The target, a YlxR domain-containing protein from Eubacteriaceae, presents a chemically mixed site. A helical face rich in acidic side chains lies beside exposed phenylalanines and loops bearing both lysines and carboxylates. A binder has to cover the nonpolar patches while accommodating charges of either sign. The binder here is a nanobody, numbered sequentially along its chain rather than by an antibody scheme.

Target sequence: MKKTPLRTCIVCREKKEKRKLIRIVRDKENQTVFFDKTGKANGRGAYICGSDKCIEALGNVKMINNILNVNVKKEDMENVKEDIKKYLKEEVLN

Starting nanobody: EVQLVESGGGVVQPGGSLRLSCVASRIDDELDTVAWYRQTPGNQRDWLATISFYNTTRYADSVKGRFTVSRDNAKNTVYLQMNSLRPEDTALYYCRDLAFGYWGQGTLVTVSS

Computed backbone of the complex, before any changes:
């Protein structure tokens, strides 16, 4: 039986299988954060649950900046949330 | 390992338009979040625009309103539409998938009267 890596959601602090969590990654060059759709992006990242509560918490720019050591803008995190929501909607329909 | 290939550059007059294309060199490499940059000799690459897989976009102030980034996920291609081109837009233009960080050779845009 293969051992599945676990990661902790930065919002709810629950441990879940890495493949069941959403990863966001910093772009240090541009001081922003993006949704890592493939899970393959290089760089410092964080994991969150796909629940509405955890996704909406990504609007907390101060929290994200502290965890990822970046200086994101609110607009950047709203784009990340929108991308995640579209991803999850696409995944359900497929 | 993912390499991106830029195309569509050329010589245009001021006020003209060009559309640049960005594709992965390997057919199996799906583009994720892609950014466009440009570089003049002796300078660092300047960020221009970013587009996510789900079409959320950001633009540098210097090109906002003149450049539009878009994508066709069925063709695994990202585009940069450049309108109202000016001589200061003359540069080597690059695309980059933010996850991988490799740079291609770029495509040259020259805006000259």
């Amino acid at each position: 039986m293969k051992k599945t890596p676990l990661r902790t959601c930065i919002v709810c602090r629950e441990k879940k299988e890495k493949r069941k969590l959403i990863r966001i990654v910093r772009d240090k060059e541009n001081q922003t954060v993006f949704f890592d759709k493939t899970g393959k992006a290089n760089g410092r990242g964080a994991y969150i649950c796909g629940s509405d509560k955890c996704i909406e918490a990504l609007g907390n720019v101060k929290m994200i900046n502290n965890i990822l050591n970046v200086n994101v803008k609110k607009e950047d995190m709203e784009n990340v949330k929108e991308d995640i929501k579209k991803y999850l909607k696409e995944e359900v329909l497929n | 390992e993912v390499q991106l290939v830029e195309s569509g550059g050329g010589v245009v007059q001021p006020g003209g338009s060009l559309r640049l294309s960005c594709v992965a060199s390997r057919i199996d490499d799906e583009l994720d979040t892609v950014a466009w940059y440009r570089q003049t000799p002796g300078n660092q690459r300047d960020w221009l625009a970013t587009i996510s897989f789900y079409n959320t976009t950001r633009y540098a102030d210097s090109v906002k309103g003149r450049f539009t980034v878009s994508r066709d996920n069925a063709k695994n291609t990202v585009y940069l539409q450049m309108n109202s081109l000016r001589p200061e837009d003359t540069a080597l233009y690059y695309c980059r998938d933010l996850a991988f960080g490799y740079w291609g050779q770029g495509t040259l845009v020259t805006v000259s009267s």

All structures and outcomes here are computed predictions, untested by experiment. Every change is made to the binder, and each variant is compared with the baseline, the best design so far.

For this binder, glutamate in place of Asp32, proline in place of Arg58 and serine in place of Arg96 are together predicted to hinder binding greatly. The variant has no reliable docked structure. In the baseline, Arg58 and Arg96 form salt bridges with the target's Asp76 and Glu29. Both cations are removed, while position 32 stays negative near the target's Asp36. The baseline stands.

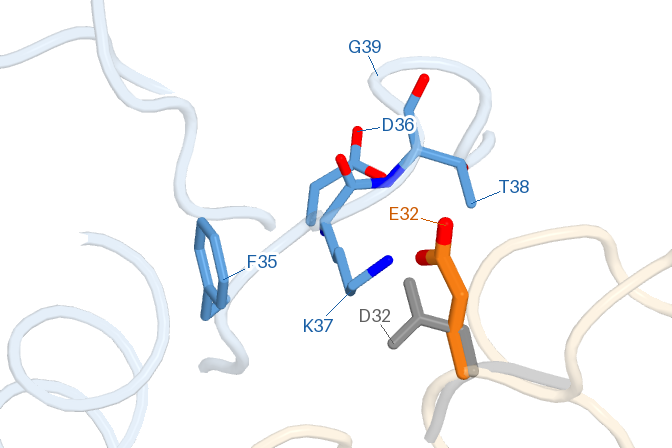
Glutamate in place of Asp32, overlaid on the earlier pose near target Asp36 and Lys37, with the old side chain gray, the new one orange and target residues blue. Each close-up shows one of several predicted models, with close polar atoms joined by dashes; the description keeps to bonds found in a majority of the models.

Serine in place of Asp32 with aspartate in place of Ala99 has a strongly unfavorable predicted effect, and no dependable pose emerges. Ala99, in CDR3, rests against the target's Ala41 and makes a backbone hydrogen bond with its Asn42. A carboxylate may fit poorly there, though the two changes cannot be separated. Neither is kept.

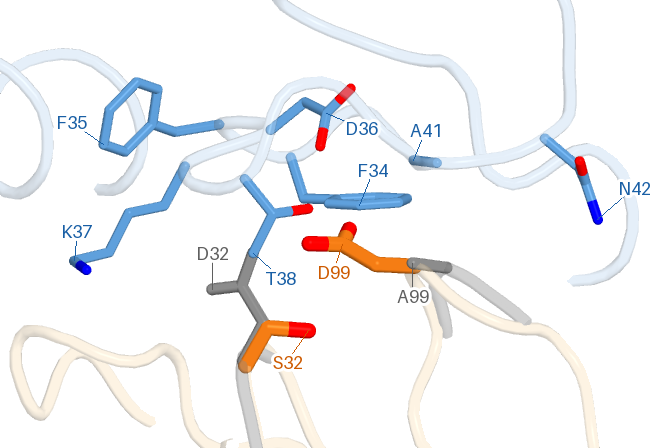
Aspartate at 99 and serine at 32, overlaid on the earlier pose near target Asp36, Ala41 and Asn42.

If aspartate is put in place of Leu98, predicted binding drops sharply and the placement becomes uncertain. Leu98 covers the target's Phe34, with the target's Asp27 nearby. A negative charge probably both sacrifices the hydrophobic contact and adds repulsion. Leucine stays.

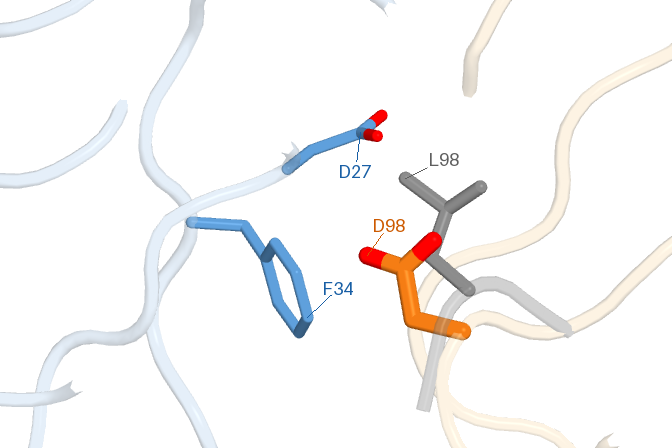
Aspartate in place of Leu98, overlaid on the earlier pose beside target Asp27 and Phe34.

Threonine in place of Ser52 with valine in place of Thr56 gives a binder modelled as far looser than the baseline, without a trustworthy pose. Both original CDR2 hydroxyls hydrogen-bond to the target's Asp83. Valine keeps threonine's shape but cannot make that bond, and the added methyl at 52 may crowd the site. The pair is dropped.

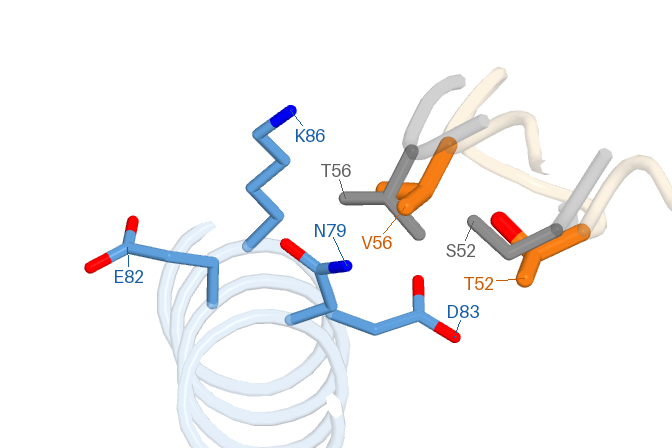
Valine at 56 and threonine at 52, with target Asn79, Glu82, Asp83 and Lys86.

Isoleucine in place of Thr33 with tryptophan in place of Ala99 is predicted to make the binder much less potent, and the complex is poorly defined. Thr33 only grazes the target's Phe34 and Phe35, whereas Ala99 lies against the target's loop, where an indole may not fit. The baseline is unchanged.

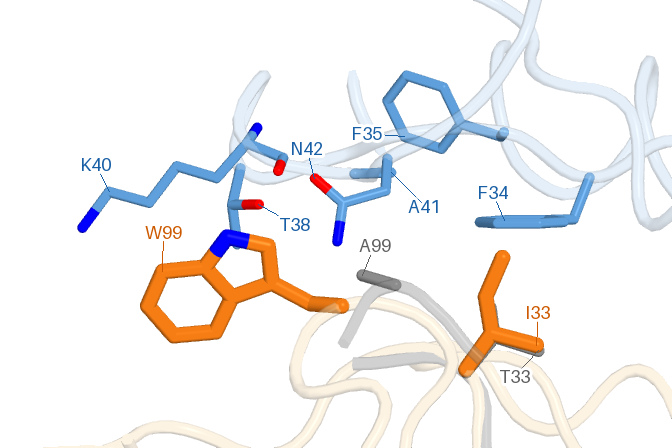
Tryptophan at 99 and isoleucine at 33, overlaid on the earlier pose near target Phe34, Phe35, Ala41 and Asn42.

Asparagine in place of Thr33 with tyrosine in place of Phe53 appears beneficial to predicted binding. Asn33 settles against the target's Phe34 and hydrogen-bonds to the backbone of its Phe35, where threonine had little contact. Tyr53 lies along the target's Lys37, as phenylalanine did. The visible gain is at 33, but the credit is shared, and both changes enter the baseline.

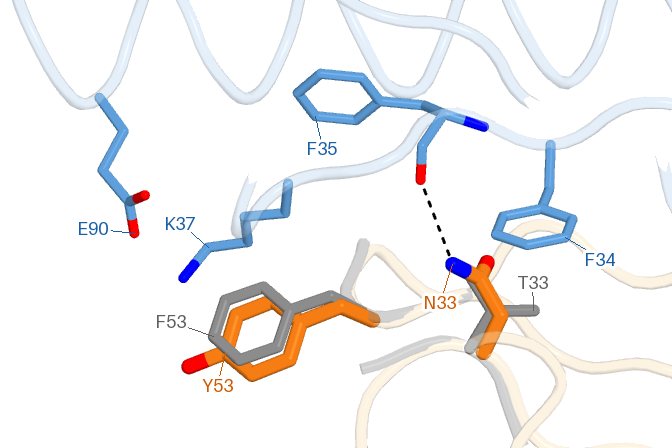
Asparagine at 33 and tyrosine at 53, with target Phe34, Phe35 and Lys37.

Threonine in place of Ser52 with proline in place of Ala99 is expected to hinder binding severely. Thr52 still bonds to the target's Asp83. Pro99 touches the target's Phe34, Ala41 and Asn42 but loses the backbone hydrogen bond, plausibly because proline lacks an amide hydrogen. In CDR2, Thr56 loses its snug fit against the target's helix and Thr57 its backbone bond to target Asn79. Neither change is retained.

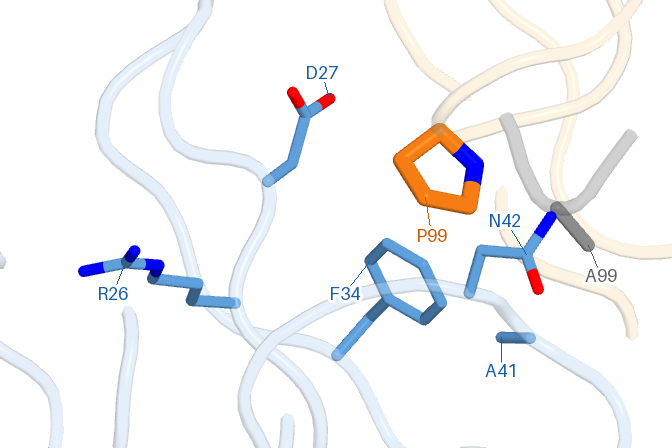
Proline in place of Ala99, with the old binder overlaid on the new pose, near target Phe34, Ala41 and Asn42.

The computed effect of arginine in place of Tyr54, tyrosine in place of Arg58 and valine in place of Ala99 is highly unfavorable, with no settled binding mode. Tyr54 nestles among the target's Phe35, Lys37, Asp83, Lys86 and Tyr87 and hydrogen-bonds to its Glu90. This variant removes that ring, gives up the salt bridge at 58 and enlarges 99, so any could be responsible. It is set aside.

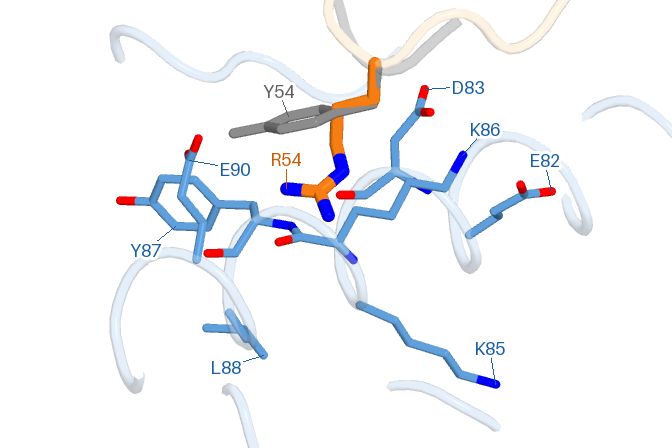
Arginine in place of Tyr54, overlaid on the earlier pose near target Asp83, Lys86, Tyr87 and Glu90.

With serine in place of both Thr56 and Thr57, predicted binding goes down. Ser56 still bonds to the target's Asp83 but no longer fits closely against it or Glu82. Ser57 loses the backbone bond to target Asn79, and Ala99 loses its bond to target Asn42. The missing methyl groups seem to loosen the fit, and the threonines stay.

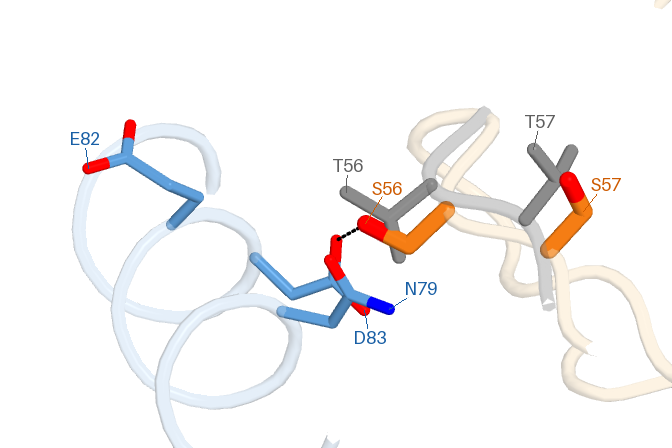
Serines at 56 and 57, with target Asn79, Glu82 and Asp83.

Lysine in place of Tyr54 leaves the binder far looser in the prediction, with its position unresolved. Lysine could in principle pair with the target's Glu90, but a flexible cation probably cannot replace a flat ring between the target's aromatics and lysines. This single change isolates the importance of Tyr54, which remains.

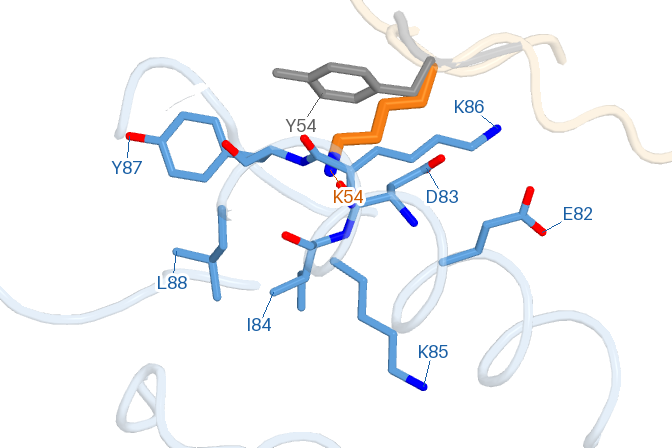
Lysine in place of Tyr54, overlaid on the earlier pose near target Asp83, Lys86 and Tyr87.

Tyrosine in place of Asn33 leaves the binder about equally potent, as modelled. The ring keeps contact with the target's Phe34 but gives up the bond to the backbone of its Phe35. That bond may be dispensable, or aromatic contact may offset its loss. The baseline keeps asparagine.

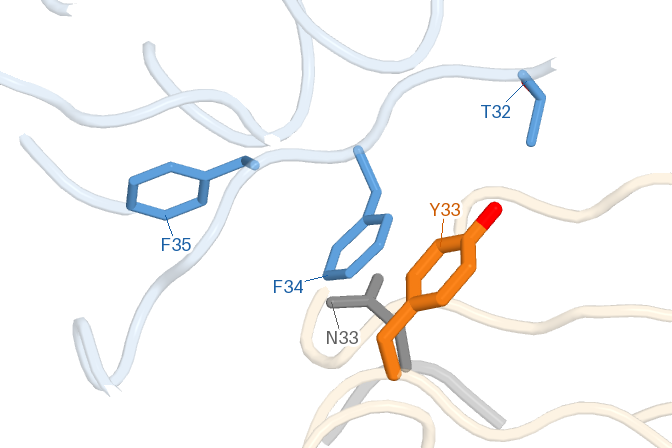
Tyrosine in place of Asn33, with target Thr32, Phe34 and Phe35.

Glutamine in place of Asp32 comes out as beneficial to computed binding. Aspartate sat close to the like-charged target Asp36, whereas the longer, neutral glutamine reaches the target's Thr38. Relief of repulsion together with the new contact is the likely explanation. Gln32 joins the baseline.

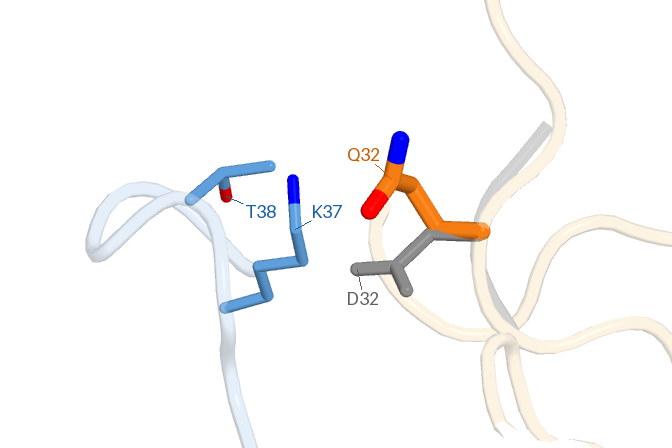
Glutamine in place of Asp32, with target Lys37 and Thr38.

Serine in place of Arg96 is predicted to be roughly binding-neutral. The salt bridge to the target's Glu29 disappears, while the binder's Phe100 gains a backbone hydrogen bond to target Asn42. The ion pair may be worth little, or the new bond may compensate. Either way, the opening variant's failure more likely involves its other changes. Arg96 stays.

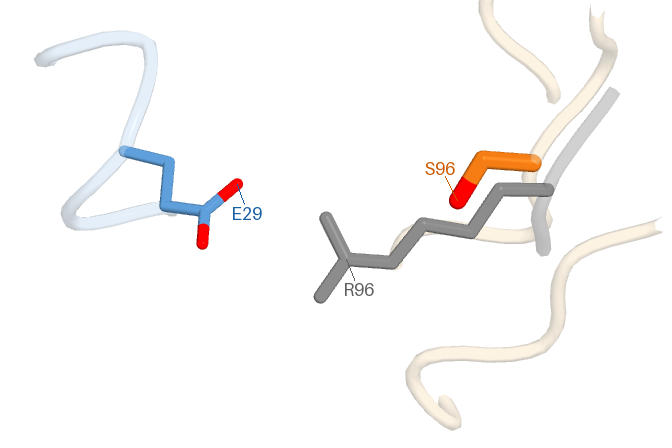
Serine in place of Arg96, with target Glu29.

Arginine in place of Asn33 with aspartate in place of Tyr53 has a markedly unfavorable modelled effect. Arg33 keeps contact with the target's Phe34 and gains a salt bridge to its Asp83, yet loses the backbone bond. Asp53 hardly reaches the target's Lys37, and Gln32 leaves target Thr38. Matching charges apparently fails to repay the lost surface contact, and both changes are discarded.

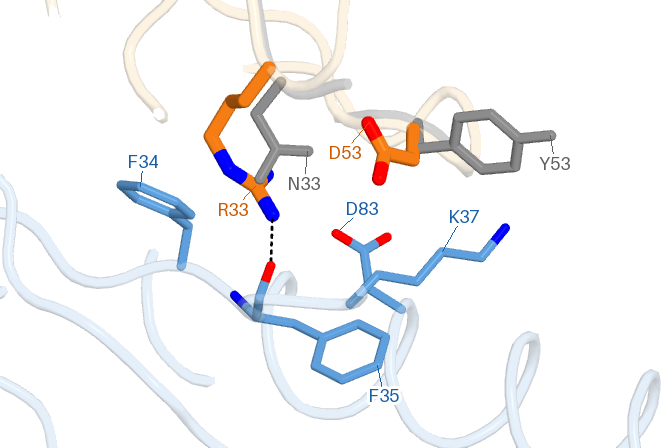
Arginine at 33 and aspartate at 53, with target Phe34, Phe35, Lys37 and Asp83.

If arginine goes in place of Thr57, expected binding stays about flat. The bond to the target's Asn79 survives, as suits an interaction made through the backbone, although framework Tyr37 loses some contact with target Asn30. Threonine is retained.

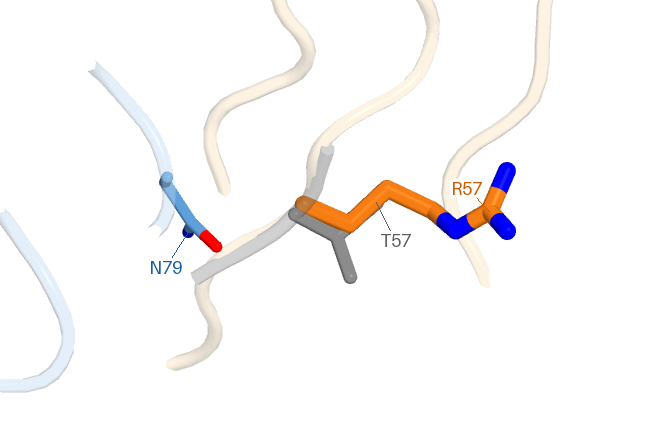
Arginine in place of Thr57, with target Asn79.

Valine in place of Tyr54, histidine in place of Thr57 and valine in place of Leu98 yield a binder computed to be much looser, with no credible pose. The valines shrink both the ring that lay against the target's helix and the side chain covering its Phe34. Losing Tyr54 may be enough by itself. The baseline holds.

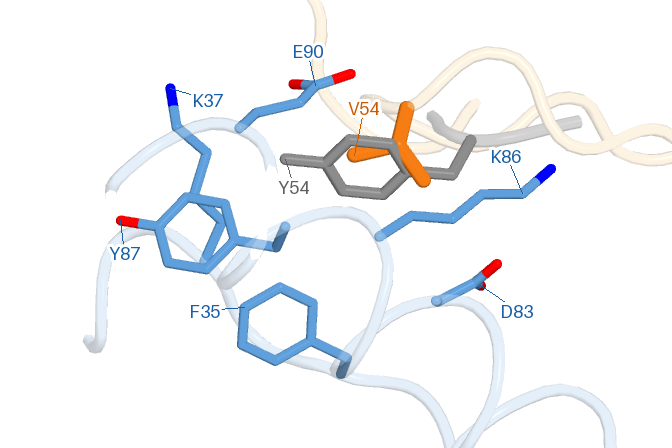
Valine in place of Tyr54, with target Phe35, Lys37, Asp83, Lys86, Tyr87 and Glu90.

Isoleucine in place of Arg58, tryptophan in place of Leu98 and tyrosine in place of Phe100 are expected to make the binder far less potent, and docking is inconclusive. The salt bridge to the target's Asp76 is forfeited, and larger groups replace those touching its Phe34 and Lys40. Lost charge or crowding could be the cause. None is carried forward.

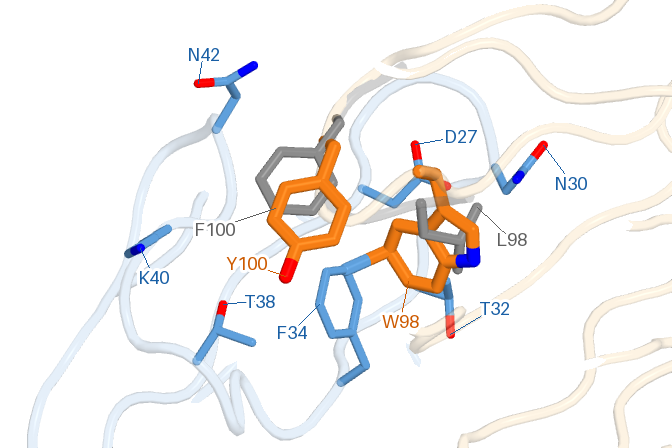
Tryptophan at 98 and tyrosine at 100, with target Asp27, Phe34, Thr38 and Lys40.

Alanine in place of Asp28, lysine in place of Arg58 and aspartate in place of Gly101 together appear beneficial to predicted binding. Lys58 preserves the salt bridge to the target's Asp76, while positions 28 and 101 make no lasting target contact before or after. The binder's Glu30 pairs with target Lys37, Arg96 switches its salt bridge from target Glu29 to Asp27, and Asn33 loses its bond to the target backbone. These contacts do not reveal which change is responsible. All three are adopted.

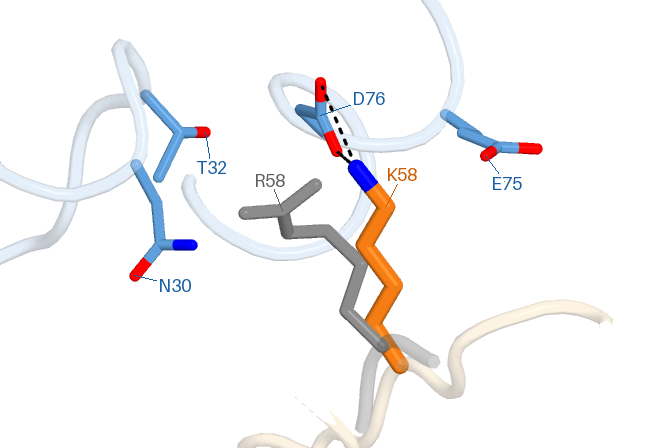
Lysine in place of Arg58, with target Asn30, Thr32, Glu75 and Asp76.

This design is the best overall, predicted to bind far better than the start and with a confidently modelled interface. It carries Ala28, Gln32, Asn33, Tyr53, Lys58 and Asp101.

Final nanobody: EVQLVESGGGVVQPGGSLRLSCVASRIADELQNVAWYRQTPGNQRDWLATISYYNTTKYADSVKGRFTVSRDNAKNTVYLQMNSLRPEDTALYYCRDLAFDYWGQGTLVTVSS

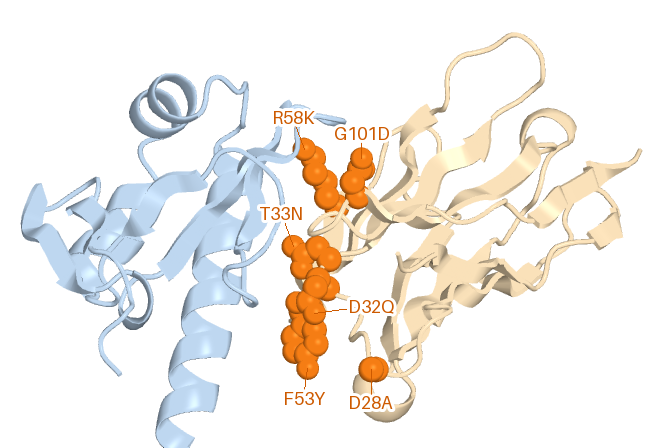
The final complex, with the target pale blue, the binder pale orange and side chains that differ from the start as orange spheres.

The predictions favor a binder anchored by Tyr54 against the target's helix and Leu98 over its Phe34. Lysine at 54 and aspartate at 98 are each very costly alone. Around these anchors they favor neutral glutamine at 32 near the target's Asp36, and asparagine or tyrosine at 33 against its Phe34.

Evidence from combined changes is less direct. It supports Ser52 and Thr56 as hydroxyl partners for the target's Asp83, an aromatic ring at 53 along its Lys37, a cation at 58 for its Asp76, and a small Ala99 whose backbone can bond to its Asn42. Positions 57 and 96 look more tolerant. The main things to avoid are trading close nonpolar contact for charge, placing carboxylates beside the target's own, and putting bulk or proline at 99.